# Fitting an antibody to the loops of ParE toxin

How does a binder grip a surface made largely of loops, where backbone groups, charges and hydrophobic side chains lie close together? Any polar group it buries gives up water and needs a new partner. That is the problem facing an antibody Fv at this site on ParE, the toxin of the type II toxin-antitoxin system parDE from Betaproteobacteria.

Target: MAISTTDLLQRAIAFHLRKPGAQQPAADLSGPATAGGFDYIVLRNLGGVLAVYHVMTHSRTLKRLRRWPKAVE

Starting design: VH: QVQLVQSGAEVKKPGSSVKVSCKASGGDYSNGNISWVRQAPGQGLEYLGWIYLNFDFAKYNEKFKGRVTITADKSTSTAYMELSSLRSEDTAVYYCARTSYRKKSGGAFAYWGQGTMVTVSS VL: DVVMTQSPLSLPVTLGQPASISCRSSQSLTDGNGNNYLYWFQQRPGQSPRRLIYKGSERDSGVPDRFSGSGSGTDFTLKISRVEAEDVGVYYCMQALSLPYTFGQGTKLEIK

Backbone model:
Amino acid sequence: MAISTTDLLQRAIAFHLRKPGAQQPAADLSGPATAGGFDYIVLRNLGGVLAVYHVMTHSRTLKRLRRWPKAVE
Amino acid sequence: QVQLVQSGAEVKKPGSSVKVSCKASGGDYSNGNISWVRQAPGQGLEYLGWIYLNFDFAKYNEKFKGRVTITADKSTSTAYMELSSLRSEDTAVYYCARTSYRKKSGGAFAYWGQGTMVTVSS
Amino acid sequence: DVVMTQSPLSLPVTLGQPASISCRSSQSLTDGNGNNYLYWFQQRPGQSPRRLIYKGSERDSGVPDRFSGSGSGTDFTLKISRVEAEDVGVYYCMQALSLPYTFGQGTKLEIK
């Protein structure tokens, strides 16, 4: 059974909020993105991008990125 | 330039369904969403839900759960909103709108479609 | 749901005079970093809504500088410094902090 986009987004939010002082993502600004043939989950609020996760092609697990394609911003 | 073009006006009987389309052109659609909002004659605006075009990932206003379905066709860059079990109070102009992720002028409902009048009458 | 309350609902104004529209929310729209999840829209007669203000106070591209937004927390204001004939229409505030997004009732601006 493939992991849904809803499940991936919820996991990304949970991972993000584990960090002390993490800012709350905004619901309508956070969600999936595609760049260069790869899938991402982007967490944003009105202050900008908070975190970007790469959706691994095979496992469909999330990897938090330190840097990301400008196209997902 | 982003453009949202909606399907034409509809007249429907109570109990039936309506499906409104919103075709996006210009800009990058893969990383954006389309929201749906309605406005009854002489009244204010009401949010229905949204979808990401490229991912068929939607969220709904709970008030409409079970009656509204929002879908997308990636190949045509078109979002659809279907409202079932229509009642006279569903008579409204239905709008699609797009969120912008740009740092300047970003956020909800930065671009709007022209609206689609749906009239529900016996 | 967050309740958004606008006042006044009807706003007759003389050309060239200022106008002010209030929007109050049932809960704070300001996050812990000072972002205001409050938008203002203008709907001219027979047209789709147009966004004027985002983040409570930021003007959208192409919006004249006679429009300004201010406020935080639960109280926000849209001001027009000098009303022009083209400003006739209905103005809505909207919160985007929590789903479902909700709008104020609208303020109908008319020229006296």

All structures and binding outcomes here are computed predictions, not measurements. Binder residues are marked HC (heavy chain) or LC (light chain) and numbered sequentially along each chain; unmarked residues are the target's. Each variant is built from and compared with the incumbent, the best design so far.

## LC Y37G + LC L99F

Problem: LC Tyr37 in CDR-L1 touches Ala26 and Leu46 and hydrogen-bonds to the Leu46 backbone, while LC Leu99 in CDR-L3 meets Ala27. What happens with glycine and phenylalanine, respectively?

Solution: The variant is inferior by the score and is dropped. It has no reliable pose. Losing the tyrosine's contacts is a plausible cause, but either substitution could be responsible.

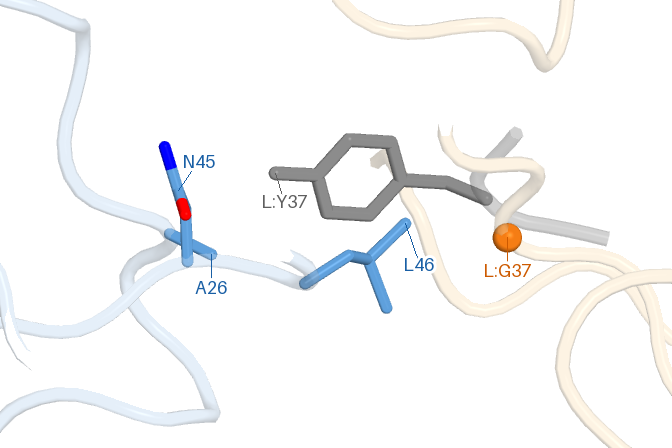
LC Y37G near Ala26, Asn45 and Leu46, with the old side chain gray, the new orange and the target blue. Dashes in these pictures mark polar contacts in a single prediction; some don't hold up in repeat predictions, and the text doesn't count them.

## HC N33D

Problem: HC Asn33 in CDR-H1 hydrogen-bonds to the Asp28 backbone. How does aspartate fare?

Solution: It is expected to hurt, so the incumbent stays. The pose is uncertain, but replacing a hydrogen-bond donor with a negative charge beside Asp28 is probably unfavorable.

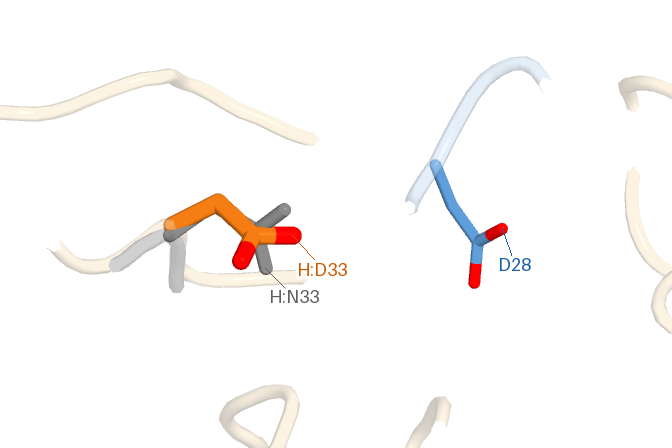
HC N33D beside Asp28, overlaid on the earlier design's pose.

## HC N33Q + HC F57Y

Problem: HC Asn33 bonds to the Asp28 backbone, and HC Phe57 in CDR-H2 covers Thr5, Thr6, Leu9 and Pro32. What do glutamine and tyrosine bring?

Solution: The modelled interface improves, and both are carried forward. Each retains its predecessor's partners, so the contacts do not explain the gain, and neither can be credited alone. Glutamine does preserve the amide donor that aspartate lacks.

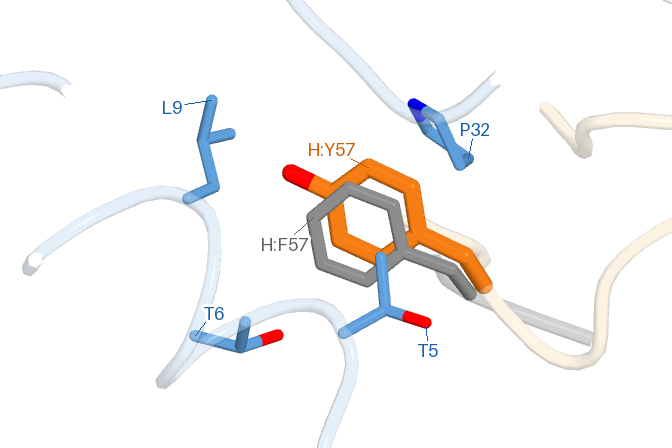
HC F57Y with Thr5, Thr6, Leu9 and Pro32.

## LC Y101K

Problem: LC Tyr101 in CDR-L3 rests against Asp28. What does lysine do there?

Solution: The variant is superior by the score and becomes the incumbent. The lysine forms a salt bridge with Asp28, whose carboxylate likely prefers a positive partner to a neutral ring.

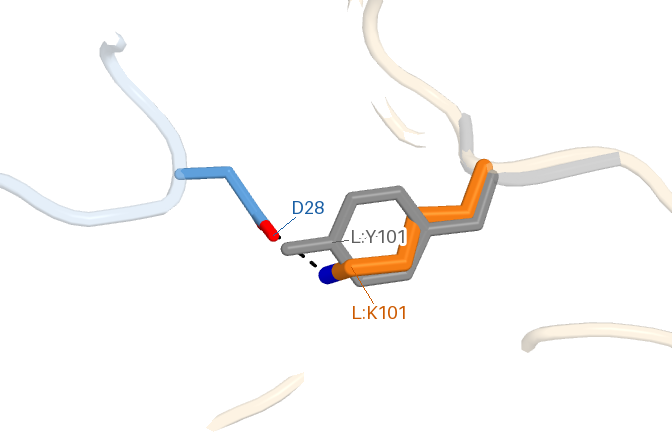
LC Y101K beside Asp28.

## LC Y37R + LC K101Y

Problem: LC Tyr37 contacts Ala26 and Leu46, and LC Lys101 pairs with Asp28. What if the first becomes arginine and the second returns to tyrosine?

Solution: The score is about level, and neither is kept. The arginine takes over the salt bridge, and the restored tyrosine hydrogen-bonds to Asp28. Among other shifts, HC Lys103 reaches Gly47, while LC Lys55 loses its bond to the Leu46 backbone. Gains and losses may cancel.

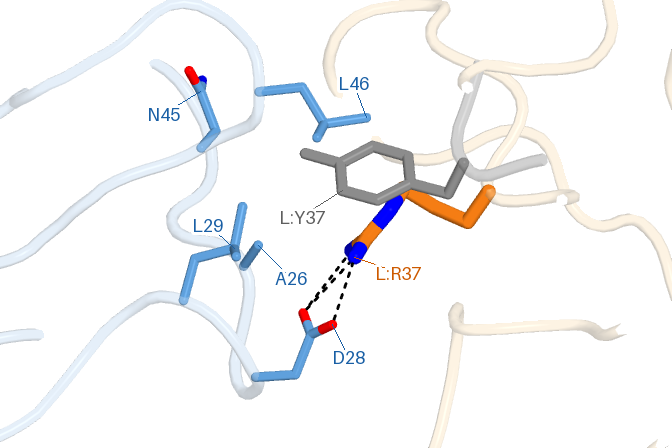
LC Y37R with Ala26, Asp28, Leu29, Asn45 and Leu46.

## HC G106I

Problem: HC Gly106 in CDR-H3 has no lasting contact with the target. What does isoleucine change?

Solution: The modelled interface improves greatly, and the substitution is kept. The isoleucine lies against Leu46, probably burying hydrophobic surface that glycine leaves uncovered.

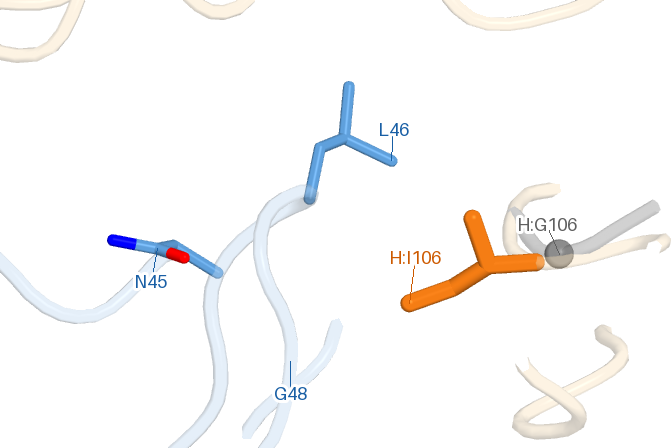
HC G106I with Asn45, Leu46 and Gly48.

## LC N33D

Problem: LC Asn33 in CDR-L1 touches and hydrogen-bonds to Gln23. How does aspartate compare?

Solution: It is expected to make little difference and is not adopted. It still touches Gln23 but bonds instead to Asn45 and the Gln24 backbone, apparently an even trade.

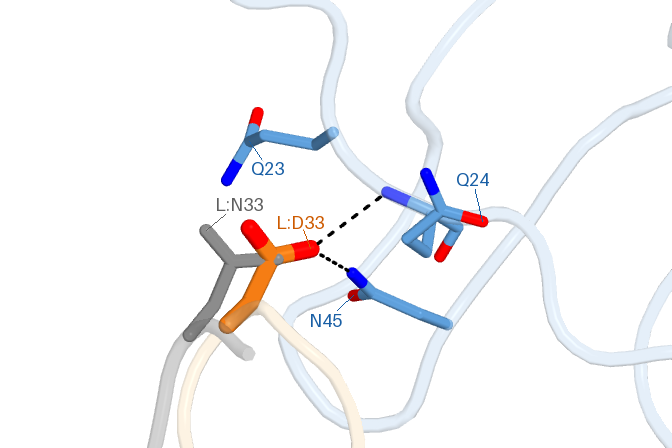
LC N33D with Gln23, Gln24 and Asn45.

## HC G107V

Problem: HC Gly107 in CDR-H3 only grazes Leu29 and Leu46. What follows from placing valine there?

Solution: The variant is far inferior by the score and is discarded. The valine finds no stable partner, and HC Tyr52 loses contact with Gly31, although HC Trp50 gains a bond to Asp28. The loop may need glycine's small size or backbone freedom.

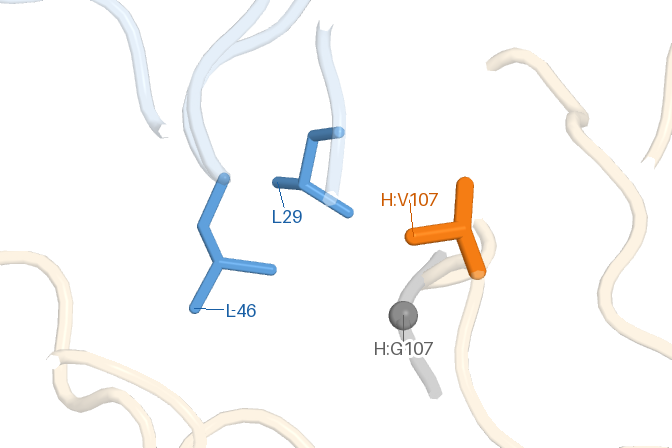
HC G107V with Leu29 and Leu46.

## HC Y101F + LC N35Y

Problem: HC Tyr101 in CDR-H3 leans on Leu29 and Arg44, and LC Asn35 in CDR-L1 on Leu46. How do phenylalanine and tyrosine, respectively, fare?

Solution: The pair is expected to help and joins the incumbent. HC Phe101 keeps both partners, while LC Tyr35 spans Asn45, Leu46 and Gly47. HC Trp50 gains a hydrogen bond to Asp28, and LC Asn33 loses one to Gln23. Broader coverage of the Leu46 loop may contribute, but neither substitution is tested alone.

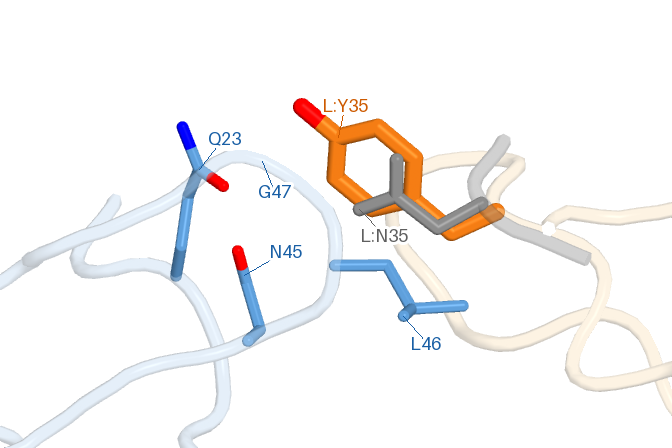
LC N35Y with Gln23, Asn45, Leu46 and Gly47.

## LC L99R

Problem: LC Leu99 now just brushes Asp28. What does arginine do here?

Solution: The modelled interface holds about steady, and leucine stays. The arginine makes a salt bridge to Asp28, which HC Trp50 also presses against, but LC Lys101 loses its close packing there. Another cation may add little to an already paired carboxylate.

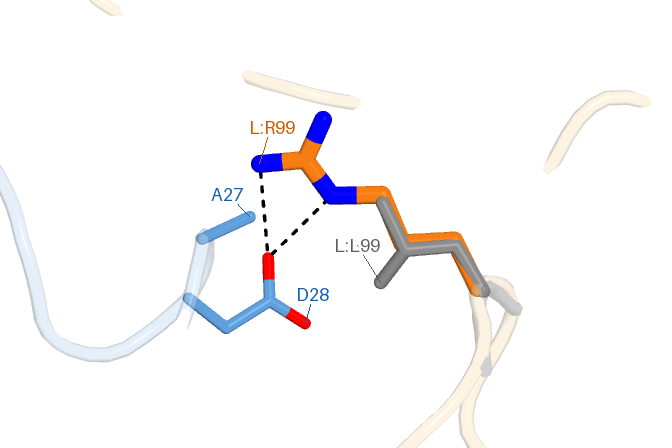
LC L99R with Ala27 and Asp28.

## HC G107E + LC N33G

Problem: HC Gly107 skims Leu29 and Leu46, and LC Asn33 touches Gln23. What if they become glutamate and glycine?

Solution: The modelled interface deteriorates sharply, and both are dropped. HC Glu107 makes no lasting contact, and LC Gly33 hardly reaches Gln23. Despite new packing elsewhere, HC Tyr52 loses its hold on Ser30 and Gly31. The resemblance to HC G107V suggests that losing that glycine matters, though the pair cannot prove it.

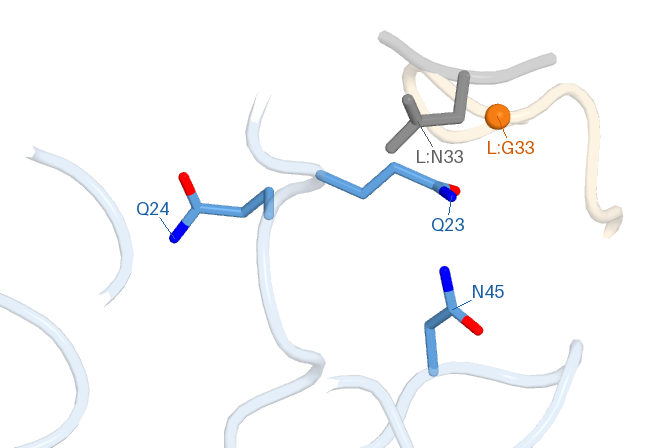
LC N33G with Gln23, Gln24 and Asn45.

## HC G32A + LC N33D

Problem: HC Gly32 in CDR-H1 has no regular target partner, while LC Asn33 meets Gln23. What do alanine and aspartate change?

Solution: The variant roughly ties with the incumbent, which remains. LC Asp33 adds a bond to the Gln24 backbone, perhaps offset by the loss of the bond from HC Tyr52 to Ser30.

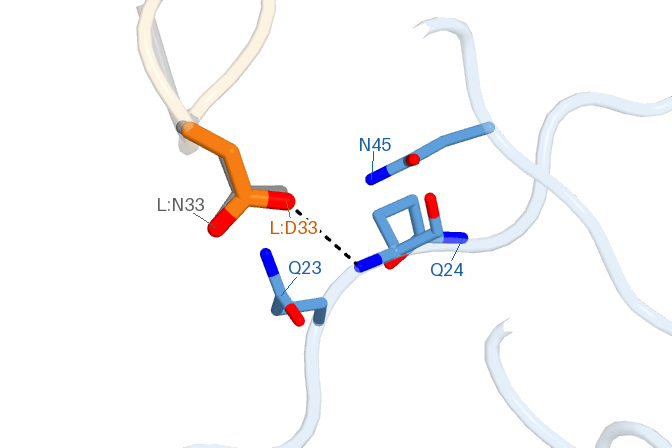
LC N33D near Gln23, Gln24 and Asn45.

## LC N36M

Problem: LC Asn36 in CDR-L1 makes only glancing contact with Leu46. How does methionine fare?

Solution: It is expected neither to help nor to hurt, and is not kept. LC Asn33 gains a bond to the Gln24 backbone, but the methionine remains at the fringe of Leu46, probably burying little.

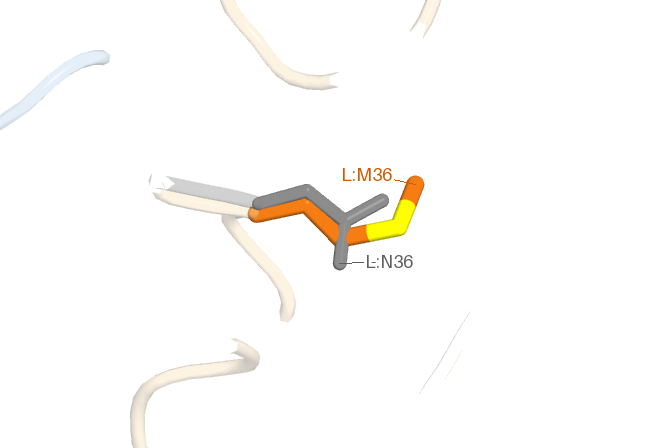
LC N36M, with no target residue near enough to draw.

## LC L29V

Problem: LC Leu29 in CDR-L1 has no consistent target contact. What does shortening it to valine do?

Solution: The score is essentially unchanged, and the incumbent stands. HC Tyr52 loses its bond to Ser30, but the valine also stays off the interface, which likely explains the indifference.

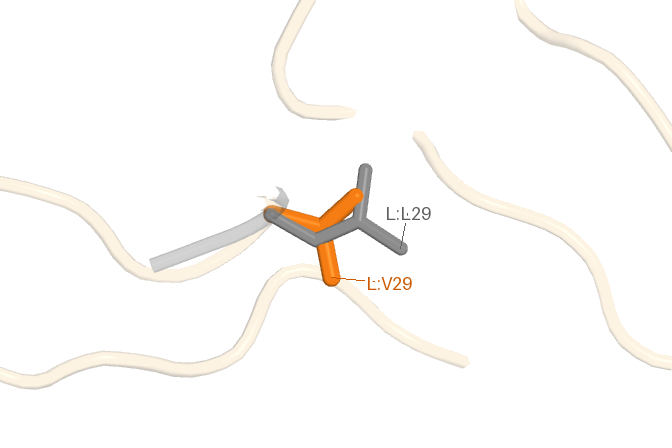
LC L29V, with no target residue in drawing range.

## HC Y57F + HC I106G

Problem: HC Tyr57 covers Thr5, Thr6 and Pro32, and HC Ile106 meets Leu46. What if both revert to their starting residues?

Solution: The variant is inferior by the score and is set aside. HC Phe57 keeps the same partners, whereas HC Gly106 loses Leu46. Given the earlier effect of HC G106I alone, that loss is the likelier cause.

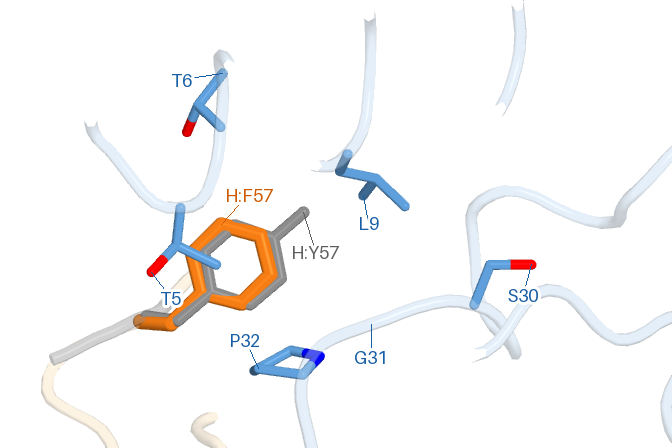
HC Y57F with Thr5, Thr6, Leu9 and Ser30 through Pro32.

## HC Y57L + LC N33D

Problem: HC Tyr57 sits against Thr5, Thr6 and Pro32, and LC Asn33 against Gln23. How do leucine and aspartate compare?

Solution: The modelled interface is about as good as before, and neither is adopted. Both keep those partners; HC Trp50 gains packing against Asp28, and HC Tyr52 loses its Ser30 bond. The Pro32 patch may need nonpolar bulk more than a ring.

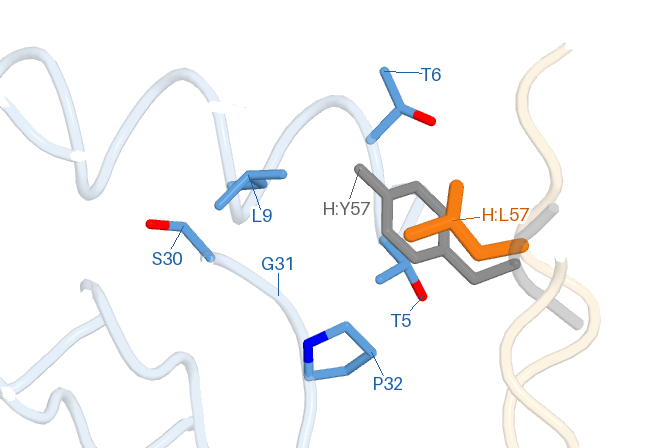
HC Y57L with Thr5, Thr6, Leu9 and Ser30 through Pro32.

## The resulting design

The best design carries HC N33Q + HC F57Y + HC Y101F + HC G106I + LC N35Y + LC Y101K. It is far superior to the start by the score, and its interface is predicted with confidence.

Final design: VH: QVQLVQSGAEVKKPGSSVKVSCKASGGDYSNGQISWVRQAPGQGLEYLGWIYLNFDYAKYNEKFKGRVTITADKSTSTAYMELSSLRSEDTAVYYCARTSFRKKSIGAFAYWGQGTMVTVSS VL: DVVMTQSPLSLPVTLGQPASISCRSSQSLTDGNGYNYLYWFQQRPGQSPRRLIYKGSERDSGVPDRFSGSGSGTDFTLKISRVEAEDVGVYYCMQALSLPKTFGQGTKLEIK

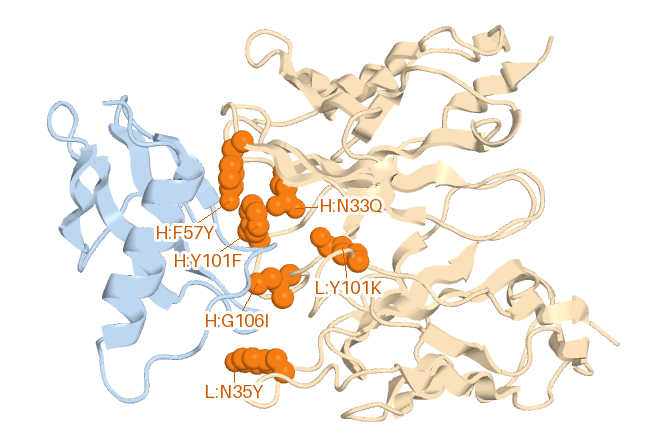
The final complex, with the target pale blue, the binder pale orange and the changed side chains as orange spheres.

## What does this target want from a binder?

The predictions favor hydrophobic cover for Leu46 and a positive partner for Asp28, the two features supported by single substitutions. HC Ile106 supplies the cover alongside LC Tyr35, LC Tyr37 and LC Lys55. LC Lys101 supplies the charge, while the neutral donors HC Gln33 and HC Trp50 also bond to Asp28. A further cation brings no predicted gain.

The modelled interface also rests on bulky side chains around Pro32: HC Tyr52, HC Phe55 and HC Tyr57, the last apparently replaceable by leucine. HC Phe101 lays a ring against Leu29 and Arg44, and the amide of HC Asn31 bonds to the backbones of Thr34 and Ala71.

The predictions disfavor replacing HC Gly107, putting an acid at HC position 33 and, less certainly, cutting LC Tyr37 down to glycine. Rearranging hydrogen bonds near Gln23 or altering peripheral CDR-L1 residues is expected to accomplish little.